# A nanobody on the helix and loop face of a thioesterase domain

The binder, a nanobody, covered a largely polar surface near the N-terminus of a thioesterase domain-containing protein from Venturiales: one face of a helix, the loops flanking it and a short helical stretch before them. All structures and changes in binding described here came from computation, not experiment.

Target sequence: MAPAKGINSYLHVDLSQPIEGRIKSLQQEIIASPDYAGFDVSGLKQCKLISASVEKQSSTWELTVTPELCNKSGNLHGGAAATLLDTLTSTAFLTIAKEGFLDAGHVSRALNTTYLRPVPVGSVCRVECEVVAAGKNTAMARGVIYSADGKACVHCAHDKAVFKKAKL

Starting nanobody: QVQLVESGGGLVRTGGSLRLSCAASGSTFSKYTIKWYRQAPGLQREWIATIGSKRLFVYASSVEGRFTGSRENEETVYLYLNNLEPEDTAVYYCEVTDKRTKTSYWGQGTQVTVSS

In silico complex, binder last:
């Protein structure tokens, strides 16, 4: 069986482009890669970048909750929410990434997701993601999925280990 | 060293279409991510599209749905500009960054003018 590809999507992002380009490139690398068929793809296809801010170190997304993202009760599956927030909160780091900083990939150490309200199938949600702290070895982001009427539905605290590029 | 040449600009009426091309000499585009920028008079240069290897095509919100990139071959990339508006009037540039040297190479630009 061929090894999976696309897991190092952050390594492939061209940082010379502006943050909108960086974030869209990361998303496209995941959802359009012919060698990747991960379970996160279907949900990420339902996400549209609305804005990103260098000043707020944040990214804002629209999520459309389709049936395949839902549990048997017709609400966004808790695992799907966690999977989406894993990736979407990580995109906020692209607002501050530069050569030598957050440019060699990162992996989750903890993903703490709190489920506050159900999110029914067919909902069009806003997802707000922001950097909380970032250093040379660790970084933390936060994310919230909001309902169309502005109520917080899912909260995430995402702690990451940060890698450094080898220099030869 | 890579040299880039944009072409295909011109004068077009509102609602019209143009095809821009970015051609490289001395290298192949298969190894590069090509970025398109534009600069209107008196404004800062604005990123509008990234045409990467394989299937990486992303667009700024200001042009998404109207502009489409394609990779023709290892030496030429196109940007199709559809439903043009006067606000799209600018000099359009392609750019590549060599990942090893961090050097950016820019073309000379091609003028697009959209009349009312």
């Amino acid at each position: 069986m061929a090894p999976a590809k696309g897991i190092n999507s952050y390594l492939h992002v061209d940082l010379s482009q502006p943050i909108e380009g960086r974030i869209k490139s990361l998303q496209q690398e995941i959802i359009a890669s012919p060698d990747y068929a991960g379970f996160d793809v279907s949900g990420l296809k339902q996400c549209k970048l609305i804005s990103a801010s260098v000043e707020k170190q944040s990214s804002t997304w629209e999520l459309t909750v389709t049936p395949e993202l839902c549990n048997k009760s017709g609400n966004l599956h808790g695992g799907a929410a966690a999977t989406l927030l894993d990736t979407l909160t990580s995109t906020a780091f692209l607002t501050i990434a530069k050569e030598g900083f957050l440019d060699a990939g990162h992996v989750s150490r903890a993903l703490n997701t709190t489920y506050l309200r159900p999110v029914p199938v067919g909902s069009v949600c806003r997802v707000e993601c922001e950097v909380v702290a970032a250093g040379k070895n660790t970084a933390m982001a936060r994310g919230v999925i909001y309902s169309a009427d502005g109520k917080a539905c899912v909260h995430c605290a995402h702690d990451k280990a940060v890698f450094k590029k080898a220099k030869l | 060293q890579v040299q880039l040449v944009e072409s295909g600009g011109g004068l077009v009426r509102t609602g019209g279409s143009l095809r821009l091309s970015c051609a490289a000499s001395g290298s192949t585009f298969s190894k590069y991510t090509i970025k398109w920028y534009r600069q209107a008079p008196g404004l800062q240069r604005e990123w509008i599209a990234t045409i990467g290897s394989k299937r990486l095509f992303v667009y700024a919100s200001s042009v998404e749905g109207r502009f489409t990139g394609s990779r023709e071959n290892e030496e030429t990339v196109y940007l199709y500009l559809n439903n043009l508006e006067p606000e799209d009037t600018a000099v359009y540039y392609c750019e590549v960054t060599d990942k090893r040297t961090k050097t950016s190479y820019w073309g000379q630009g091609t003028q697009v003018t959209v009349s009312s």

Numbering is sequential along each chain, with no antibody scheme. The nanobody's CDR2 lay along the helix, its framework Trp47, Ser61 and Glu64 met the helix's beginning, and CDR1 and CDR3 reached the preceding loop. Each variant was built on the working design, the best up to that point, and compared with it.

## The CDR2 tip and the end of the helix

The first variant had glycine in place of both Arg55 and Leu56. Arg55 had rested against the target's Ala32 and Pro34, and Leu56 against its Ser25 and Gln28. Affinity was estimated to be lower than the working design's. Gly55 held no steady contact and Gly56 only grazed Gln28, so lost packing and a floppier loop probably both contributed.

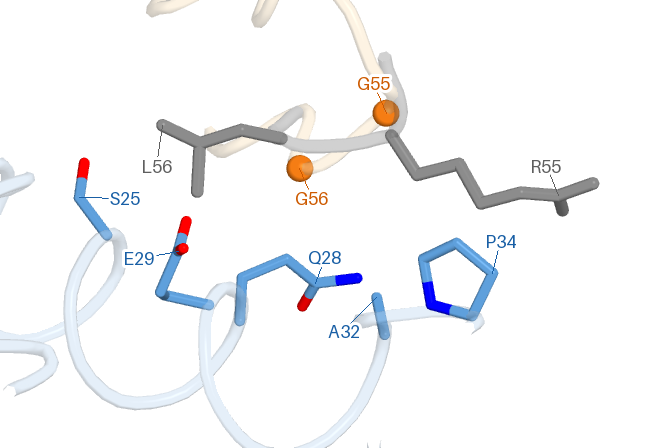
Glycine in place of Arg55 and Leu56 near the target's Ser25, Gln28, Ala32 and Pro34, with old side chains gray, new ones orange and target residues blue. Only one of the repeated predictions is pictured each time, with dashes for its possible hydrogen bonds; a bond that most other predictions lack is treated as absent in the text.

Next came arginine in place of Leu56 and histidine in place of Phe57, which had only brushed the target's Gln28. The predicted verdict on binding was unfavorable. His57 stayed marginal, while Arg56 left the target's Ser25 and Gln28 to form a salt bridge with Glu29 and a hydrogen bond with Ser33. Exposed polar contacts compete with water and may not have repaid the lost packing.

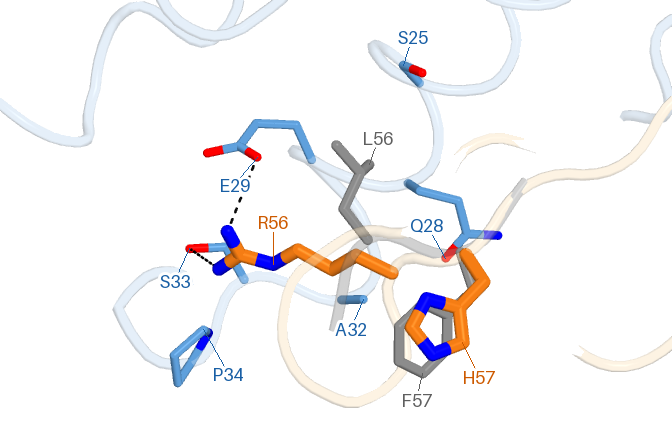
Arginine in place of Leu56 and histidine in place of Phe57, with the target's Ser25, Gln28, Glu29 and Ser33.

## The middle of the helix and the preceding loop

Leucine in place of Val58, which sat against the target's Lys24 and Gln28, came with tyrosine in place of Thr97, a hydrogen-bond partner of the target's Ser16. The pair was likely a major setback for predicted binding. No reliable bound arrangement emerged; either larger side chain might have crowded its site.

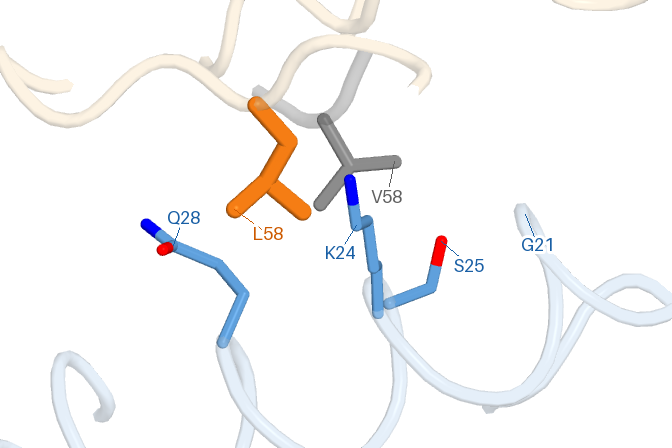
Leucine in place of Val58, with the target's Gly21, Lys24, Ser25 and Gln28.

Another variant combined tyrosine in place of Lys35, alanine in place of Val58 and asparagine in place of Lys99. Lys35 had formed a salt bridge with the target's Asp14, Val58 had lain on the helix, and Lys99 had skimmed the target's His12. Estimated affinity fell far below the working design's, and the complex could not be modelled with confidence. Removing the charge pair and trimming the valine were both plausible causes.

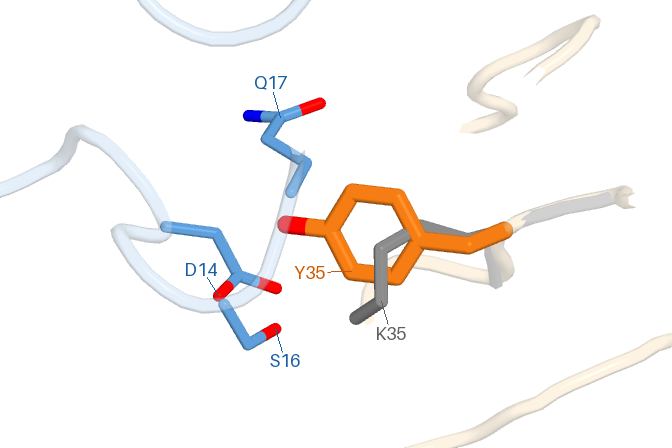
Tyrosine in place of Lys35, laid onto the working design's pose beside the target's Asp14, Ser16 and Gln17.

Phenylalanine in place of Arg55 and glutamine in place of Val58 altered the contacts with the target's Ala32 and Pro34 and with its Lys24 and Gln28, respectively. The computed verdict was strongly unfavorable. With no trustworthy pose, contacts offered no explanation, though a flexible, polar glutamine is a poor mimic of valine.

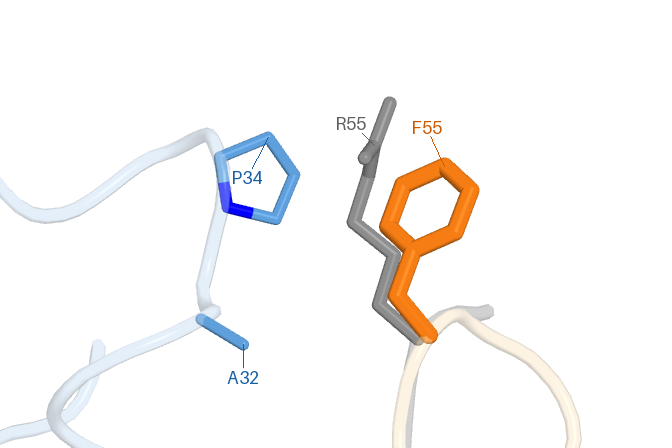
Phenylalanine in place of Arg55, laid onto the working design's pose beside the target's Ala32 and Pro34.

Glutamine in place of Thr50, which hydrogen-bonded to the target's Gln17, was paired with tryptophan in place of Tyr59, which made a backbone hydrogen bond with the target's Lys24. This was predicted to be a large setback. The binder's placement became uncertain, perhaps because both swaps added bulk.

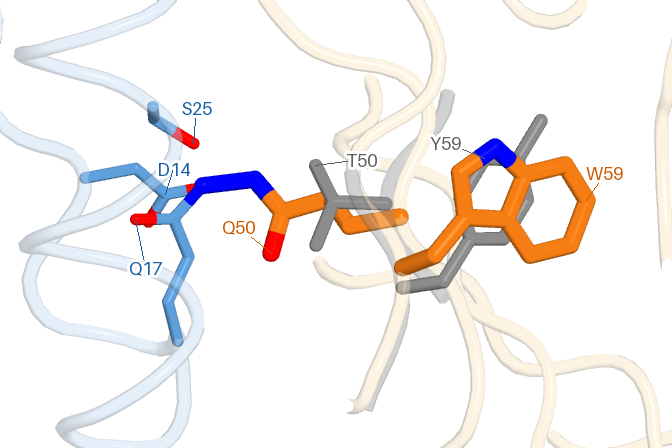
Glutamine in place of Thr50 and tryptophan in place of Tyr59, with the target's Asp14, Gln17 and Ser25.

Isoleucine in place of Thr50 then came with leucine in place of Phe57, the residue at the fringe of the target's Gln28. Affinity was estimated to be below the working design's. Ile50 lay against the target's Gln17 and Gly21 without threonine's hydrogen bond, and Leu57 remained peripheral. The missing hydroxyl may have mattered, although position 57 could also have affected the loop's shape.

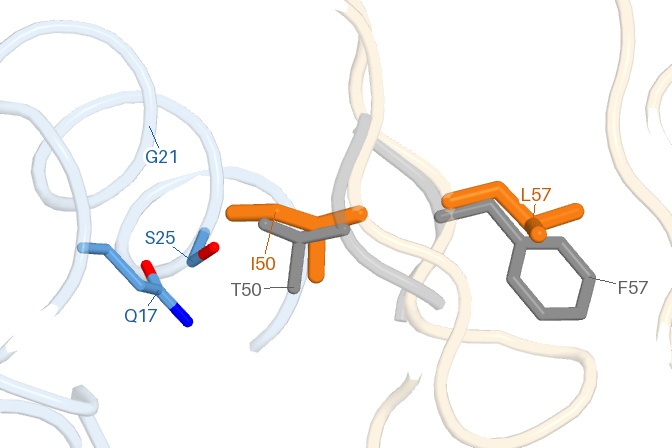
Isoleucine in place of Thr50 and leucine in place of Phe57, with the target's Gln17, Gly21 and Ser25.

Tryptophan in place of Arg55 and serine in place of Val58 revisited the helix's end and middle. The modelled verdict was heavily unfavorable. Trp55 kept the target's Pro34 but lost Ala32, and Ser58 kept Lys24 but traded packing on Gln28 for a hydrogen bond to Ser25. The binder's Leu56 shifted from Ser25 toward Glu29 and Ala32, suggesting that CDR2 sat differently on the helix.

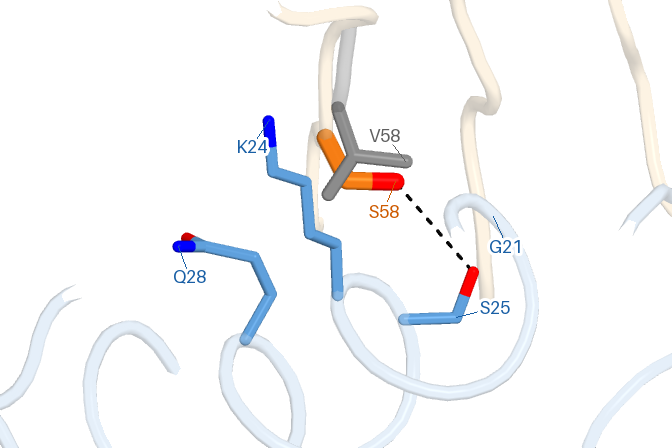
Serine in place of Val58, with the target's Gly21, Lys24, Ser25 and Gln28.

The same two contacts were changed with glycine in place of Arg55 and lysine in place of Val58. Prediction made this a severe setback, with no dependable pose. Glycine removed the side chain covering the target's Pro34, and the new lysine may have been repelled by the target's Lys24.

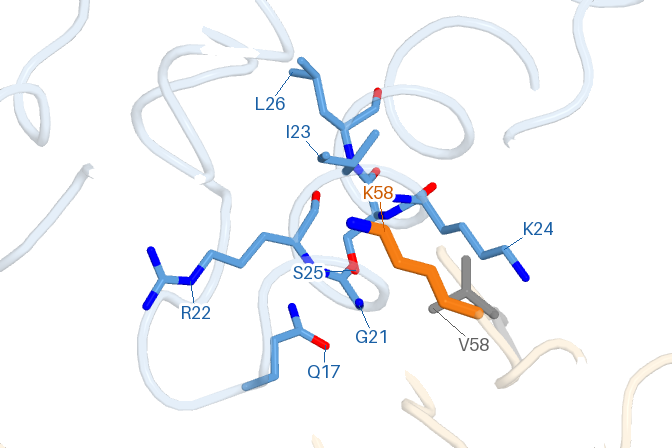
Lysine in place of Val58, laid onto the working design's pose near the target's Gly21, Lys24 and Ser25.

Lysine in place of Thr50, the partner of the target's Gln17, was tried with isoleucine in place of the peripheral Phe57. Estimated affinity was far lower than the working design's, and no convincing complex formed. A long, charged side chain may have been hard to accommodate where threonine had fitted.

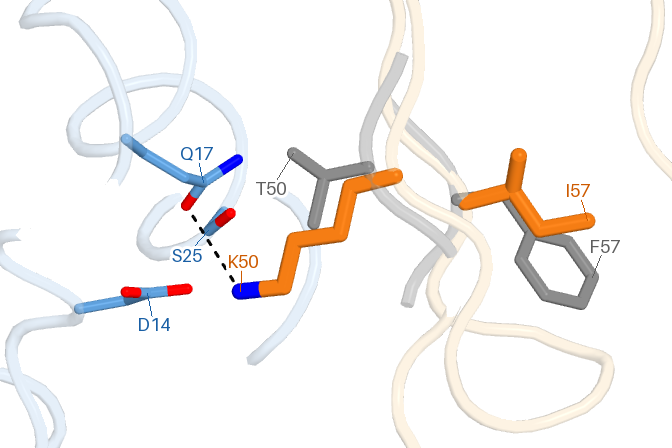
Lysine in place of Thr50 and isoleucine in place of Phe57, with the target's Asp14, Gln17 and Ser25.

## CDR2 and CDR1 along the rim

Tyrosine in place of Arg55, over the target's Ala32 and Pro34, came with histidine in place of Tyr59, beside its Lys24. The predicted verdict was favorable, and this became the working design. Tyr55 spread across the target's Glu29, Ala32, Ser33 and Pro34 and hydrogen-bonded to Glu29. His59 kept the backbone bond, while the binder's Glu64 switched its salt bridge from the target's Lys24 to Lys48. The ring's broader coverage was a plausible benefit, though not isolated. The earlier aromatic swaps at 55 had both accompanied a change at Val58, so they were not clean comparisons.

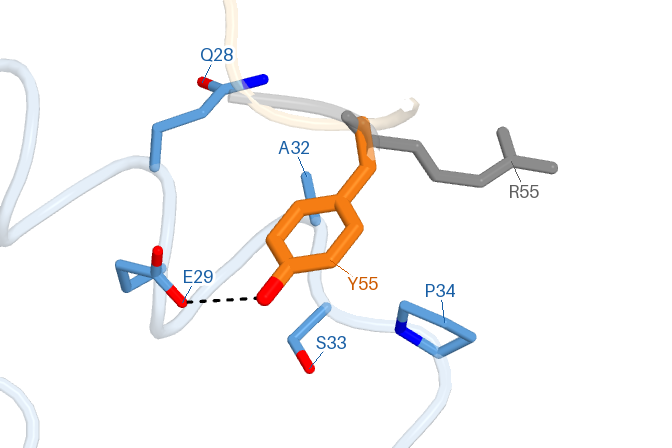
Tyrosine in place of Arg55, with the target's Glu29, Ala32, Ser33 and Pro34.

The next variant had tyrosine in place of Thr33, valine in place of Leu56 and tyrosine back in place of His59. Thr33 had scarcely reached the target's Asp14, Leu56 had covered its Ser25 and Gln28, and His59 had held the backbone bond. The set was likely an improvement in predicted binding and was carried forward with Tyr55.

Tyr33 hydrogen-bonded to the backbone of the target's Leu11 and lay against His12 and Asp14. Val56 kept leucine's contacts and added Glu29. That glutamate now hydrogen-bonded to the binder's Ser53 instead of Tyr55, and the binder's Glu64 returned to the target's Lys24. The longer reach at 33 and compact fit at 56 could both have helped.

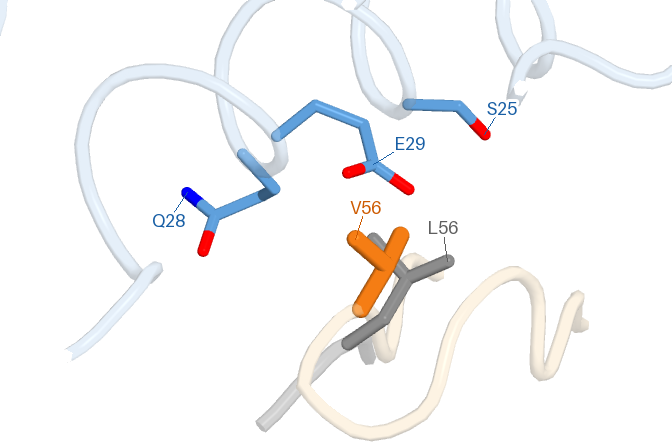
Valine in place of Leu56, with the target's Ser25, Gln28 and Glu29.

## CDR3 and the flanking contacts

Tyrosine in place of Ser53, isoleucine in place of Thr97 and leucine in place of Lys102 were tested together. Ser53 and Thr97 had hydrogen-bonded to the target's Glu29 and Ser16, respectively, and Lys102 had sat near the like-charged target Lys165. Affinity was estimated to be far below the working design's, with no credible pose. Any relief of repulsion was perhaps outweighed by replacing two small hydrogen-bonding residues.

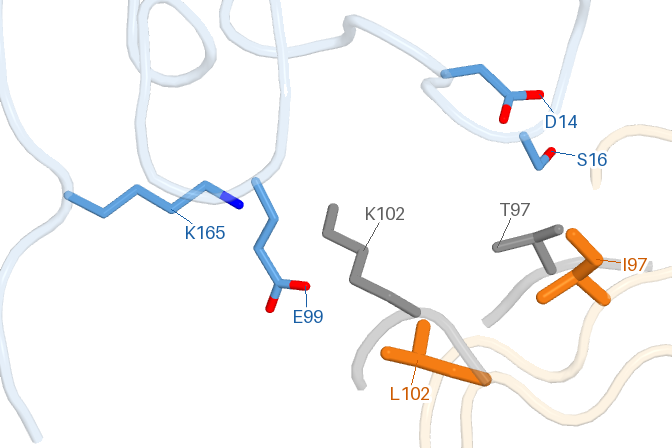
Isoleucine in place of Thr97 and leucine in place of Lys102, with the target's Asp14, Ser16, Glu99 and Lys165.

Tyrosine in place of Gly52, which had no steady contact, joined leucine in place of Val56, on the helix, and isoleucine in place of Thr97, at the target's Ser16. The computed verdict was sharply unfavorable. Tyr52 hydrogen-bonded to the target's Asp14, Gln17 and Ser25, but Ile97 hardly reached Ser16 and Leu56 lacked the Ser25 contact. The binder's Thr50, Ser53 and Tyr55 also lost contacts, so the new ring may have pushed its neighbors out of position.

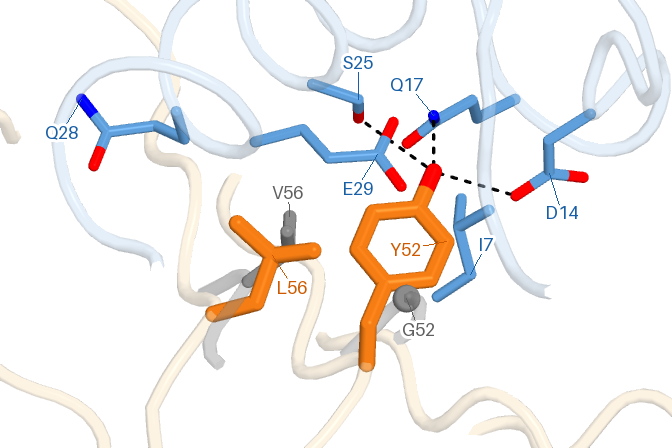
Leucine in place of Val56 and tyrosine in place of Gly52, with the target's Asp14, Gln17, Ser25, Gln28 and Glu29.

Methionine in place of Tyr33 came with asparagine in place of both Tyr59 and Lys102, residues that had faced the target's Leu11 to Asp14 stretch, Lys24 and Lys165, respectively. This was likely a large setback for predicted affinity. Met33 touched only Asp14. Asn59 kept the backbone bond, but the binder's Glu64 lost its salt bridge, and Asn102 made no steady contact. Losing tyrosine's grip on the target's Leu11 and His12 was one reasonable explanation.

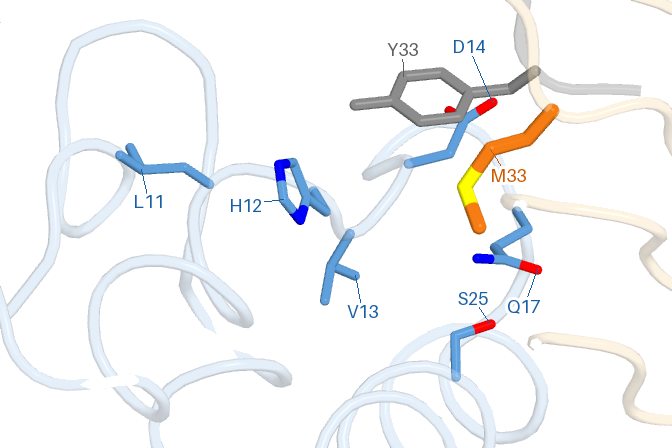
Methionine in place of Tyr33, with the target's Leu11, His12, Val13 and Asp14.

## What this surface asks of a binder

The best design overall had tyrosine in place of Thr33 and Arg55 and valine in place of Leu56. It was predicted to bind better than the start, with a confidently modelled interface.

Final nanobody: QVQLVESGGGLVRTGGSLRLSCAASGSTFSKYYIKWYRQAPGLQREWIATIGSKYVFVYASSVEGRFTGSRENEETVYLYLNNLEPEDTAVYYCEVTDKRTKTSYWGQGTQVTVSS

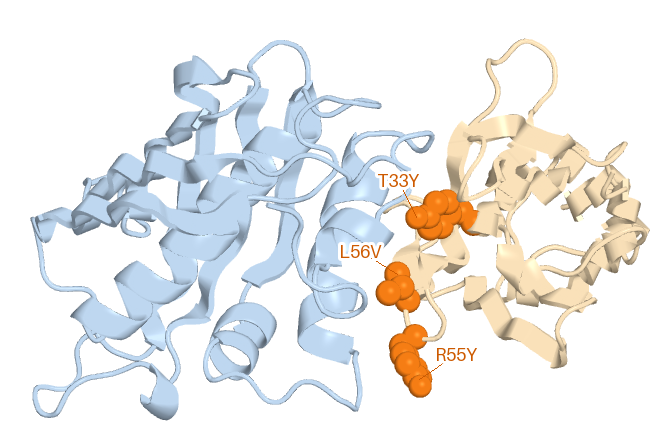
The final complex, with the target pale blue, the binder pale orange and side chains that differ from the start as orange spheres.

The predictions favored compact, nonpolar residues along the helix and tyrosines at the edges: the binder's Val56 and Val58 over the target's Ser25 to Glu29 stretch and Lys24, Tyr55 over Ala32 and Pro34, and Tyr33 reaching Leu11 and His12. They also favored keeping the binder's Lys35 opposite Asp14, and the small hydroxyl residues Thr50, Ser53 and Thr97 opposite Gln17, Glu29 and Ser16. Framework Trp47, Ser61 and Glu64 met the start of the helix but were never swapped.

Every variant that replaced Val58, Thr50 or Thr97 was predicted to be worse, though each carried other swaps too. The predictions also argued against a glycine-rich CDR2 tip, bulk at 52 or 53, and gaining polar contacts at the expense of established packing.